# A helical minibinder against yeast NADH-cytochrome b5 reductase 2

The starting design is a 71-residue minibinder that rests its second and third helices on a surface made mostly of β-strands. That surface belongs to the target, the FAD-binding FR-type domain of NADH-cytochrome b5 reductase 2 from Saccharomyces cerevisiae.

Target sequence: DKWIDLPISKIEEESHDTRRFTFKLPTEDSEMGLVLASALFAKFVTPKGSNVVRPYTPVSDLSQKGHFQLVVKHYEGGKMTSHLFGLKPNDTVSFKGPIMKWKWQ

Starting design: SELFYEVLEIVLEEIAPGVTPKQRRFLVRGTRKMVRIQLELNGRPAGAAELYEIIEGIVQAYLEDFELLSQ

From binder helix 2, Met34 and Ile37 lie against the target's Phe41 and Val53, while Gln38 and Asn42 form hydrogen bonds around target Asn51. Helix 3 crosses the target's Arg54 and Pro55. Its Glu53 forms a salt bridge with target Lys79, and its Asp65 hydrogen-bonds to target Thr57.

Nothing here is measured: structures and effects on binding are all computed predictions. Each trial mutates the working design, meaning the best so far, and is compared with it.

## Trial 1: M34L

Due to M34L, the predicted interaction is reinforced, and the mutation is kept. Met34 touches the target's Phe41, Val53, Arg54 and Pro55, whereas leucine settles on Phe41 and Pro55. The contacts alone do not explain the gain; perhaps the less flexible leucine is easier to hold on this hydrophobic patch.

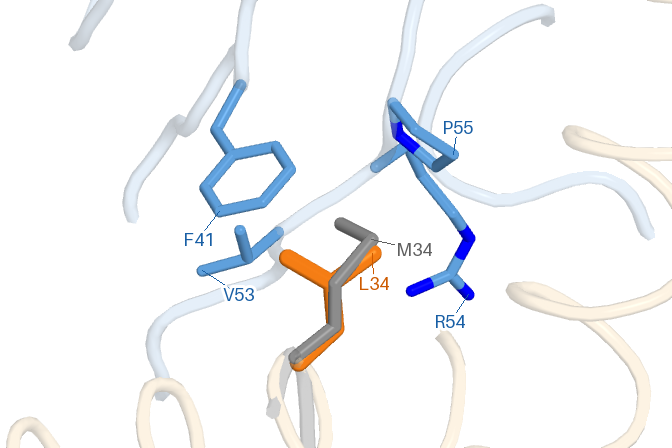
M34L, with the old side chain in gray, the new in orange, and target Phe41, Val53, Arg54 and Pro55 in blue. In every panel, a dashed line is a polar contact in that particular model; the text follows the consensus of the predictions, so the two can differ.

## Trial 2: L41Q and E53R

For predicted binding, L41Q with E53R is highly detrimental, and both are dropped. Binder Leu41 had covered target Trp3 and Asn51, and binder Glu53 had paired with target Lys79. The variant cannot be placed reliably. Lost hydrophobic contact or repulsion between arginine and lysine could be responsible.

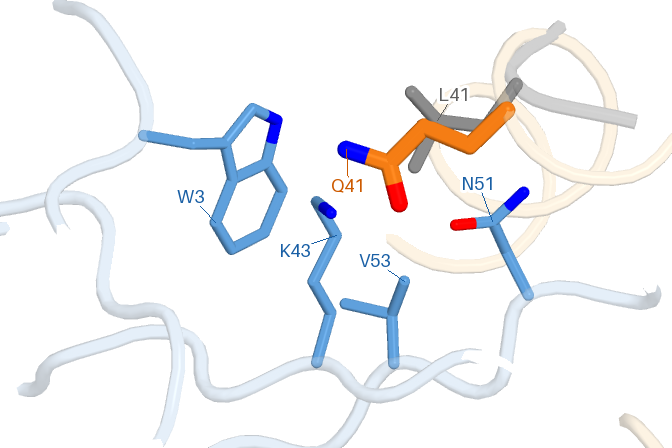
L41Q overlaid on the earlier pose, near target Trp3, Lys43, Asn51 and Val53.

## Trial 3: Q23K and I58Q

With Q23K and I58Q, predicted affinity worsens sharply, so the working design stands. Binder Gln23 has no lasting target contact, but Ile58 leans on target Arg54. That makes I58Q the likelier cause, though the variant has no dependable pose and neither mutation is tested alone.

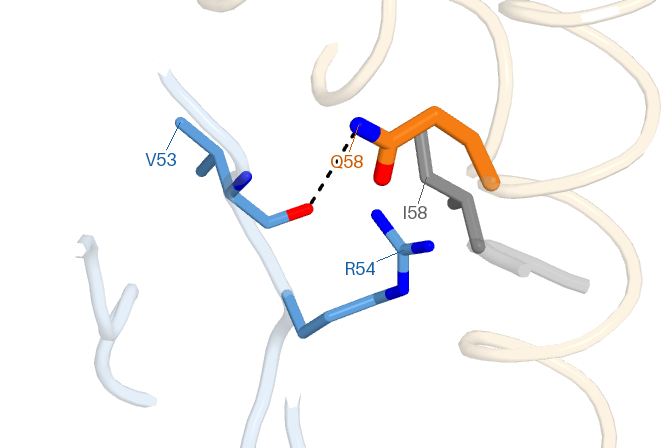
I58Q beside target Val53 and Arg54.

## Trial 4: I37W and E53Q

Due to I37W and E53Q, the modelled interaction is severely undermined, and neither is kept. No convincing complex emerges. Tryptophan may be too bulky where binder Ile37 meets target Phe41 and Val53, and neutral glutamine cannot preserve the salt bridge to target Lys79.

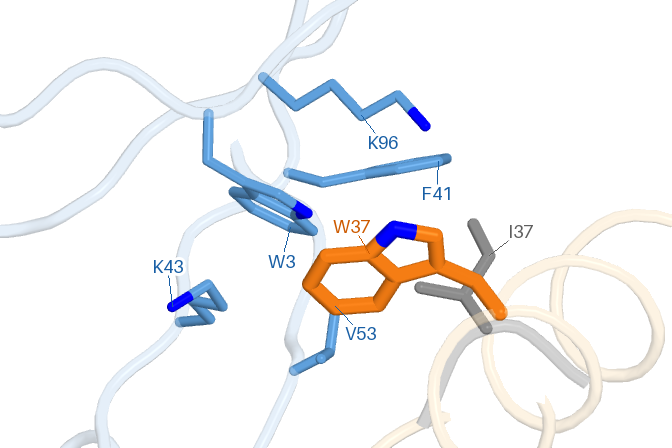
I37W overlaid on the earlier pose, near target Trp3, Phe41 and Val53.

## Trial 5: Q38E

For binding to the target, Q38E is predicted to be beneficial, and it joins the working design. Glutamine had hydrogen-bonded to the backbone of target Asn51 and Val53. Glutamate retains the Val53 bond and adds a salt bridge to target Arg54. This charge pairing plausibly outweighs the losses, which include binder Glu53's packing against target Lys79.

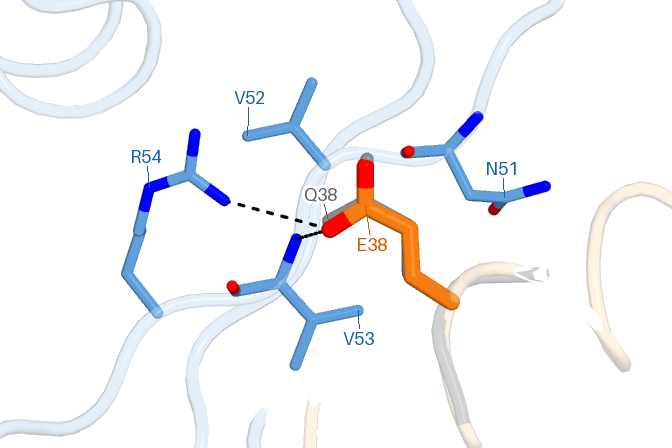
Q38E beside target Asn51, Val52, Val53 and Arg54.

## Trial 6: D65L

With D65L, computed affinity worsens, so aspartate stays. Leucine lies against target Pro55, Tyr56 and Thr57, but cannot make aspartate's hydrogen bonds to the backbone and side chain of Thr57. Binder Leu41 also leaves target Trp3. Leucine's particular fit apparently does not repay these losses.

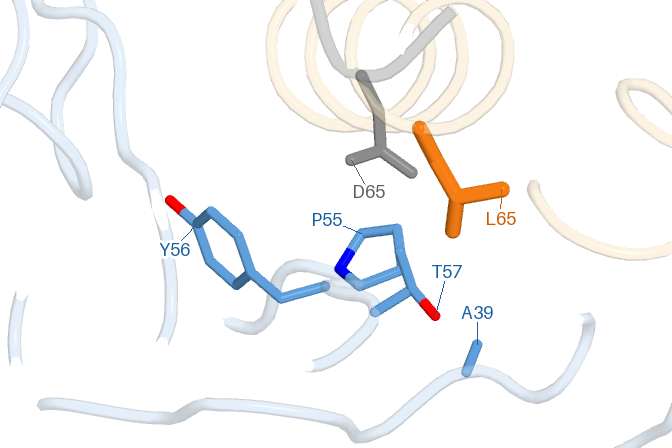
D65L beside target Ala39, Pro55, Tyr56 and Thr57.

## Trial 7: E38S

E38S undermines the predicted interaction and is set aside. The short serine only grazes target Asn51 and Val53, giving up glutamate's backbone hydrogen bond and its salt bridge to target Arg54. Binder Arg44 and Ile58 also lose their contacts with target Ser50 and Arg54, respectively. Both reach and charge seem to matter here.

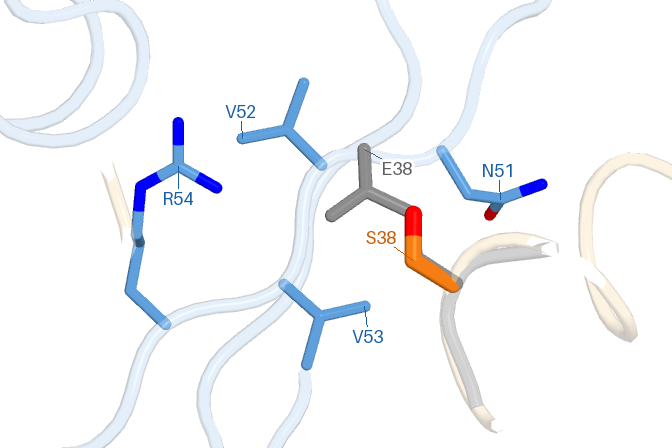
E38S beside target Asn51, Val52, Val53 and Arg54.

## Trial 8: Q60R and E64F

For modelled binding, Q60R with E64F is beneficial, and both carry forward. Binder Arg60 rests on target Tyr75, as glutamine did. Binder Phe64 extends glutamate's contact with target Lys73 to Val71 and Val72, so broader nonpolar packing may help, although its share is not isolated. Meanwhile, target Arg54 trades contacts with binder Gly57 and Ala61 for a salt bridge with binder Glu53.

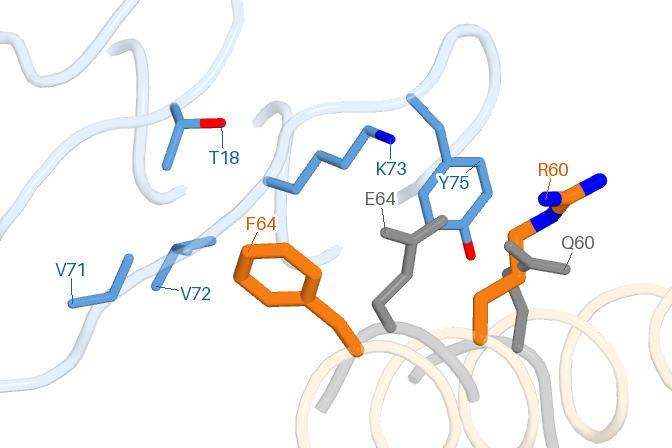
Q60R and E64F near target Val71, Val72, Lys73 and Tyr75.

## Trial 9: Y62W and D65I

With Y62W and D65I, predicted affinity improves, and both are adopted. Where tyrosine met only target Pro55, binder Trp62 also reaches the target's Ala39, Met100 and Trp102. Binder Ile65 replaces aspartate's hydrogen bonding with packing across target Pro55, Tyr56, Thr57 and Trp102. Together they appear to build a wider hydrophobic interface, although binder Glu53 loses its bridge to target Arg54.

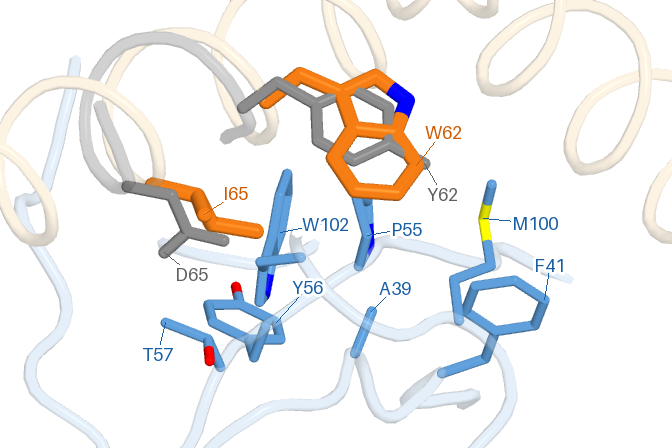
Y62W and D65I near target Ala39, Pro55, Tyr56, Thr57, Met100 and Trp102.

## Trial 10: I37V

I37V leaves the predicted interaction essentially undisturbed, and isoleucine stays. Valine, a carbon shorter, touches target Val53 instead of Phe41, while binder Leu34 gains contact with target Arg54. Either branched hydrophobic residue seems adequate on this part of helix 2.

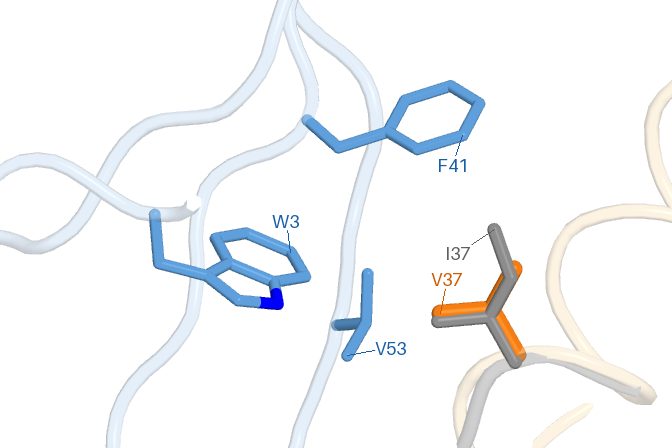
I37V beside target Trp3, Phe41 and Val53.

## Trial 11: E38W and I54W

For computed binding, E38W with I54W is strongly detrimental, and the pair is discarded. The binder adopts a different pose, with neither tryptophan in steady contact with the target. Binder Glu38 had bridged to target Arg54, which binder Ile54 just brushed. Lost charge pairing and added bulk could both contribute.

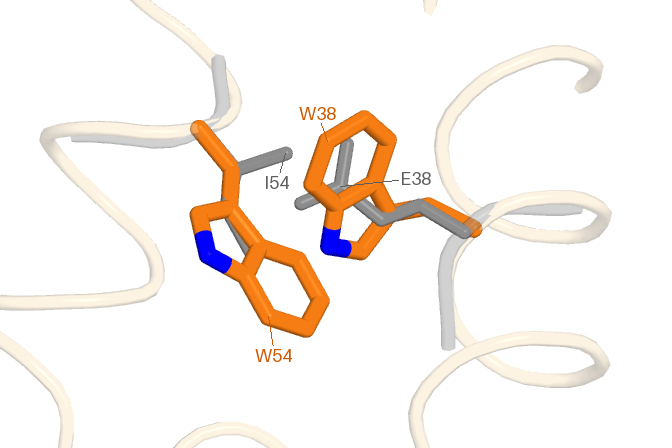
E38W and I54W, with the earlier binder superimposed on the variant.

## Trial 12: I54V and E56R

With I54V and E56R, expected affinity worsens greatly, and neither is retained. Binder Ile54 and Glu56 only skim target Arg54 and Tyr75, respectively, yet the variant has no trustworthy placement. Such marginal contacts do not explain so large a loss.

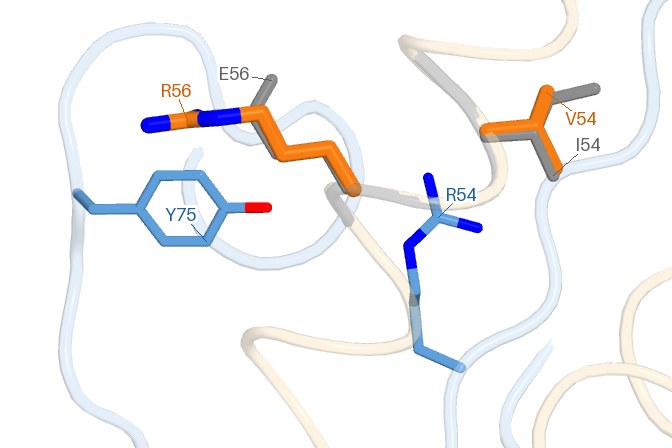
I54V and E56R overlaid on the earlier pose, near target Arg54 and Tyr75.

## Trial 13: W62Q

Due to W62Q, the modelled interaction is undermined, so tryptophan remains. Its ring had spanned target Ala39, Pro55, Met100 and Trp102, whereas glutamine scarcely reaches Pro55. Binder Phe26 also loses target Met100. A polar amide is probably a poor cover for this nonpolar surface.

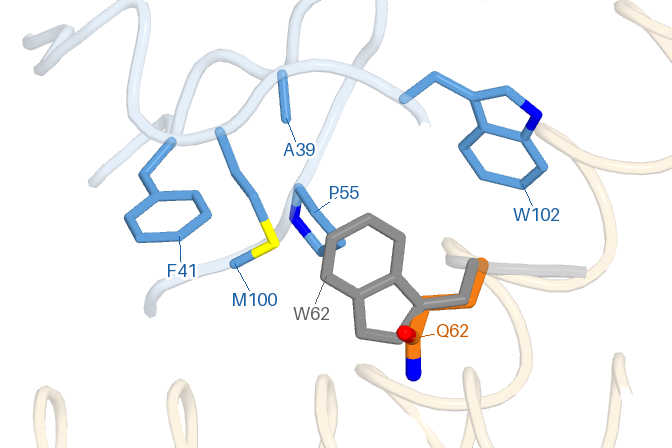
W62Q beside target Ala39, Pro55, Met100 and Trp102.

## Trial 14: F26M and E56K

For predicted binding, F26M with E56K is very detrimental, and both are rejected. The pose becomes uncertain. Binder Phe26 had set its ring against target Met100 and Trp102, while binder Glu56 hardly met target Tyr75. Losing the ring may matter, as may the charge reversal shared with trial 12.

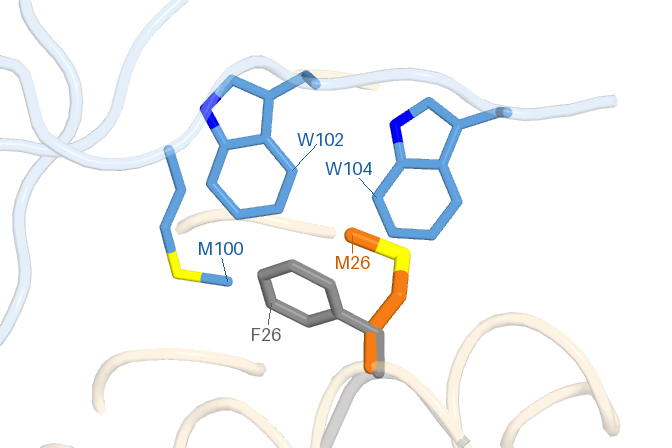
F26M overlaid on the earlier pose, near target Met100, Trp102 and Trp104.

## Trial 15: L3E and W62Y

With L3E and W62Y, predicted affinity is roughly maintained, and the working design is unchanged. Position 3, in binder helix 1, has no steady target contact before or after. Binder Tyr62 keeps only target Pro55 among tryptophan's partners. Set beside W62Q, this suggests that an aromatic ring on the proline is enough, and that Ile65 contributes to the gain in trial 9.

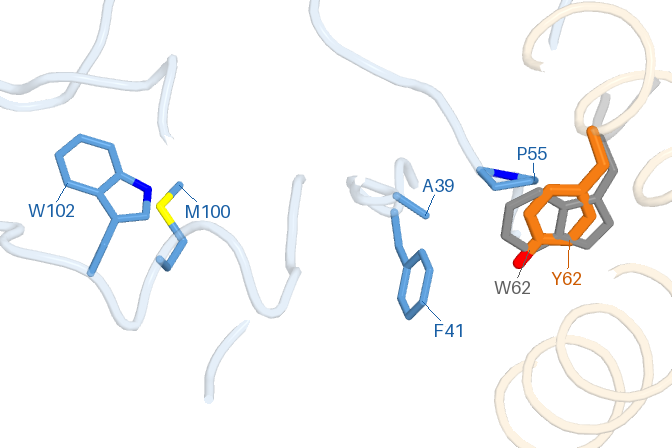
W62Y beside target Ala39, Pro55, Met100 and Trp102.

## Trial 16: R60V and A61F

R60V and A61F greatly undermine the computed interaction and are dropped. Binder Arg60 had lain along target Tyr75, and binder Ala61 against target Pro55; now no reliable pose is found. Valine may fall short of the tyrosine, or phenylalanine may crowd a space suited to a methyl group.

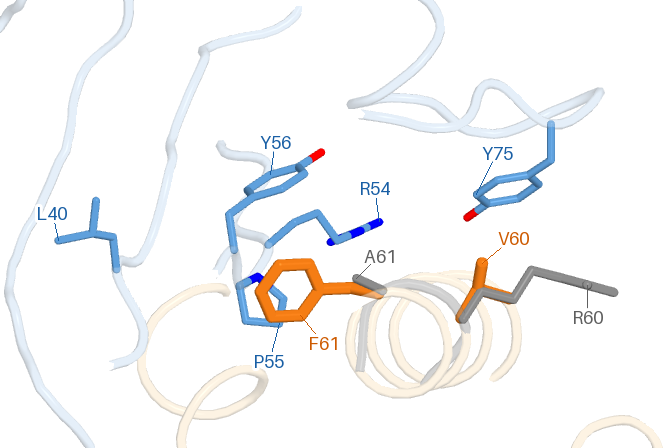
R60V and A61F overlaid on the earlier pose, near target Arg54, Pro55, Tyr56 and Tyr75.

## Trial 17: N42L and I65L

For modelled binding, N42L with I65L is severely detrimental, and neither carries forward. The binder's placement is unresolved. Leucine cannot reproduce binder Asn42's hydrogen bonds to target Asn51. At binder position 65, it branches differently from isoleucine and may fit less well between target Pro55, Thr57 and Trp102. The effects cannot be separated.

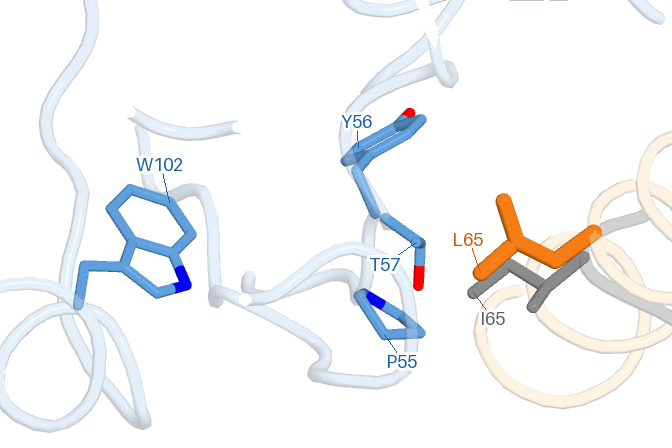
I65L beside target Pro55, Tyr56, Thr57 and Trp102.

## Trial 18: L69S

With L69S, expected affinity stays about level, and leucine is retained. Serine still touches target Trp102 and also meets Trp104. This position near the binder's C-terminus does not seem to need a large hydrophobic side chain.

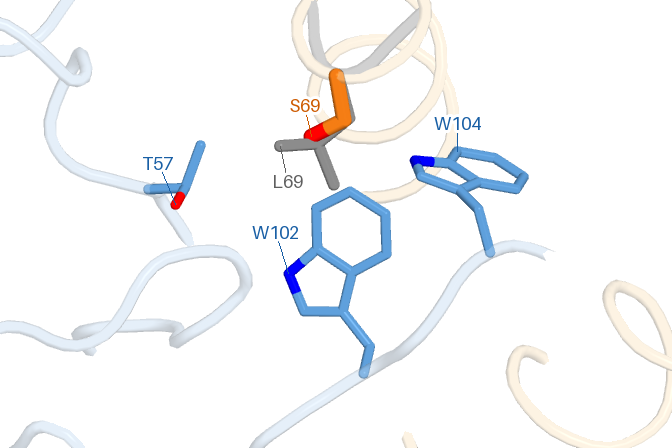
L69S beside target Thr57, Trp102 and Trp104.

## Trial 19: E56W and L68Y

Due to E56W and L68Y, the predicted interaction is weakened, and both are left out. Binder Trp56 brushes target Tyr75, as glutamate did, and grazes Glu76. Binder Tyr68 keeps leucine's contact with target Val71 and adds Val59. However, binder Glu53 loses its salt bridge to target Lys79, which may outweigh the extra packing.

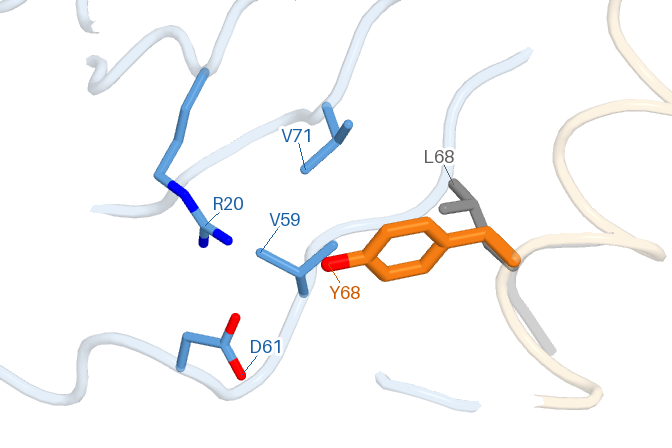
L68Y beside target Arg20, Val59, Asp61 and Val71.

## The final design

The best design overall comes from trial 9 and carries M34L, Q38E, Q60R, Y62W, E64F and D65I. It is predicted to bind far better than the start, with a confidently modelled interface.

Final sequence: SELFYEVLEIVLEEIAPGVTPKQRRFLVRGTRKLVRIELELNGRPAGAAELYEIIEGIVRAWLFIFELLSQ

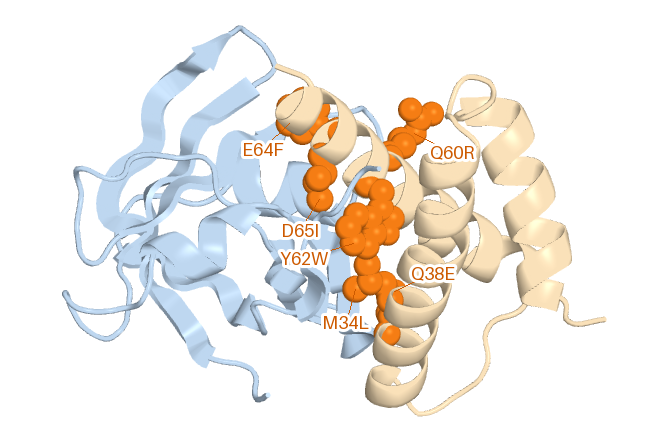
The final complex, with the target in pale blue, the binder in pale orange, and side chains that differ from the start as orange spheres.

## What this target wants from a binder

On binder helix 2, the predictions favor leucine at 34 and isoleucine or valine at 37, facing target Phe41 and Val53. Beside them they favor polar anchors: Glu38, which pairs with target Arg54, and probably Asn42, which hydrogen-bonds to target Asn51.

On helix 3, they favor an aromatic residue at 62 together with isoleucine at 65, both over target Pro55. Binder Arg60 and Phe64 are favored as a pair along the target's stretch from Val71 to Tyr75. Binder positions 3 and 69 appear tolerant of polar replacements.

The predictions argue against serine at binder position 38, glutamine at 62 and leucine at 65. Less certainly, because the evidence comes from paired mutations, they discourage bulky rings at 37, 38, 54 and 61, glutamine at 41 and 58, and replacing the binder's Phe26, Glu53 or Glu56.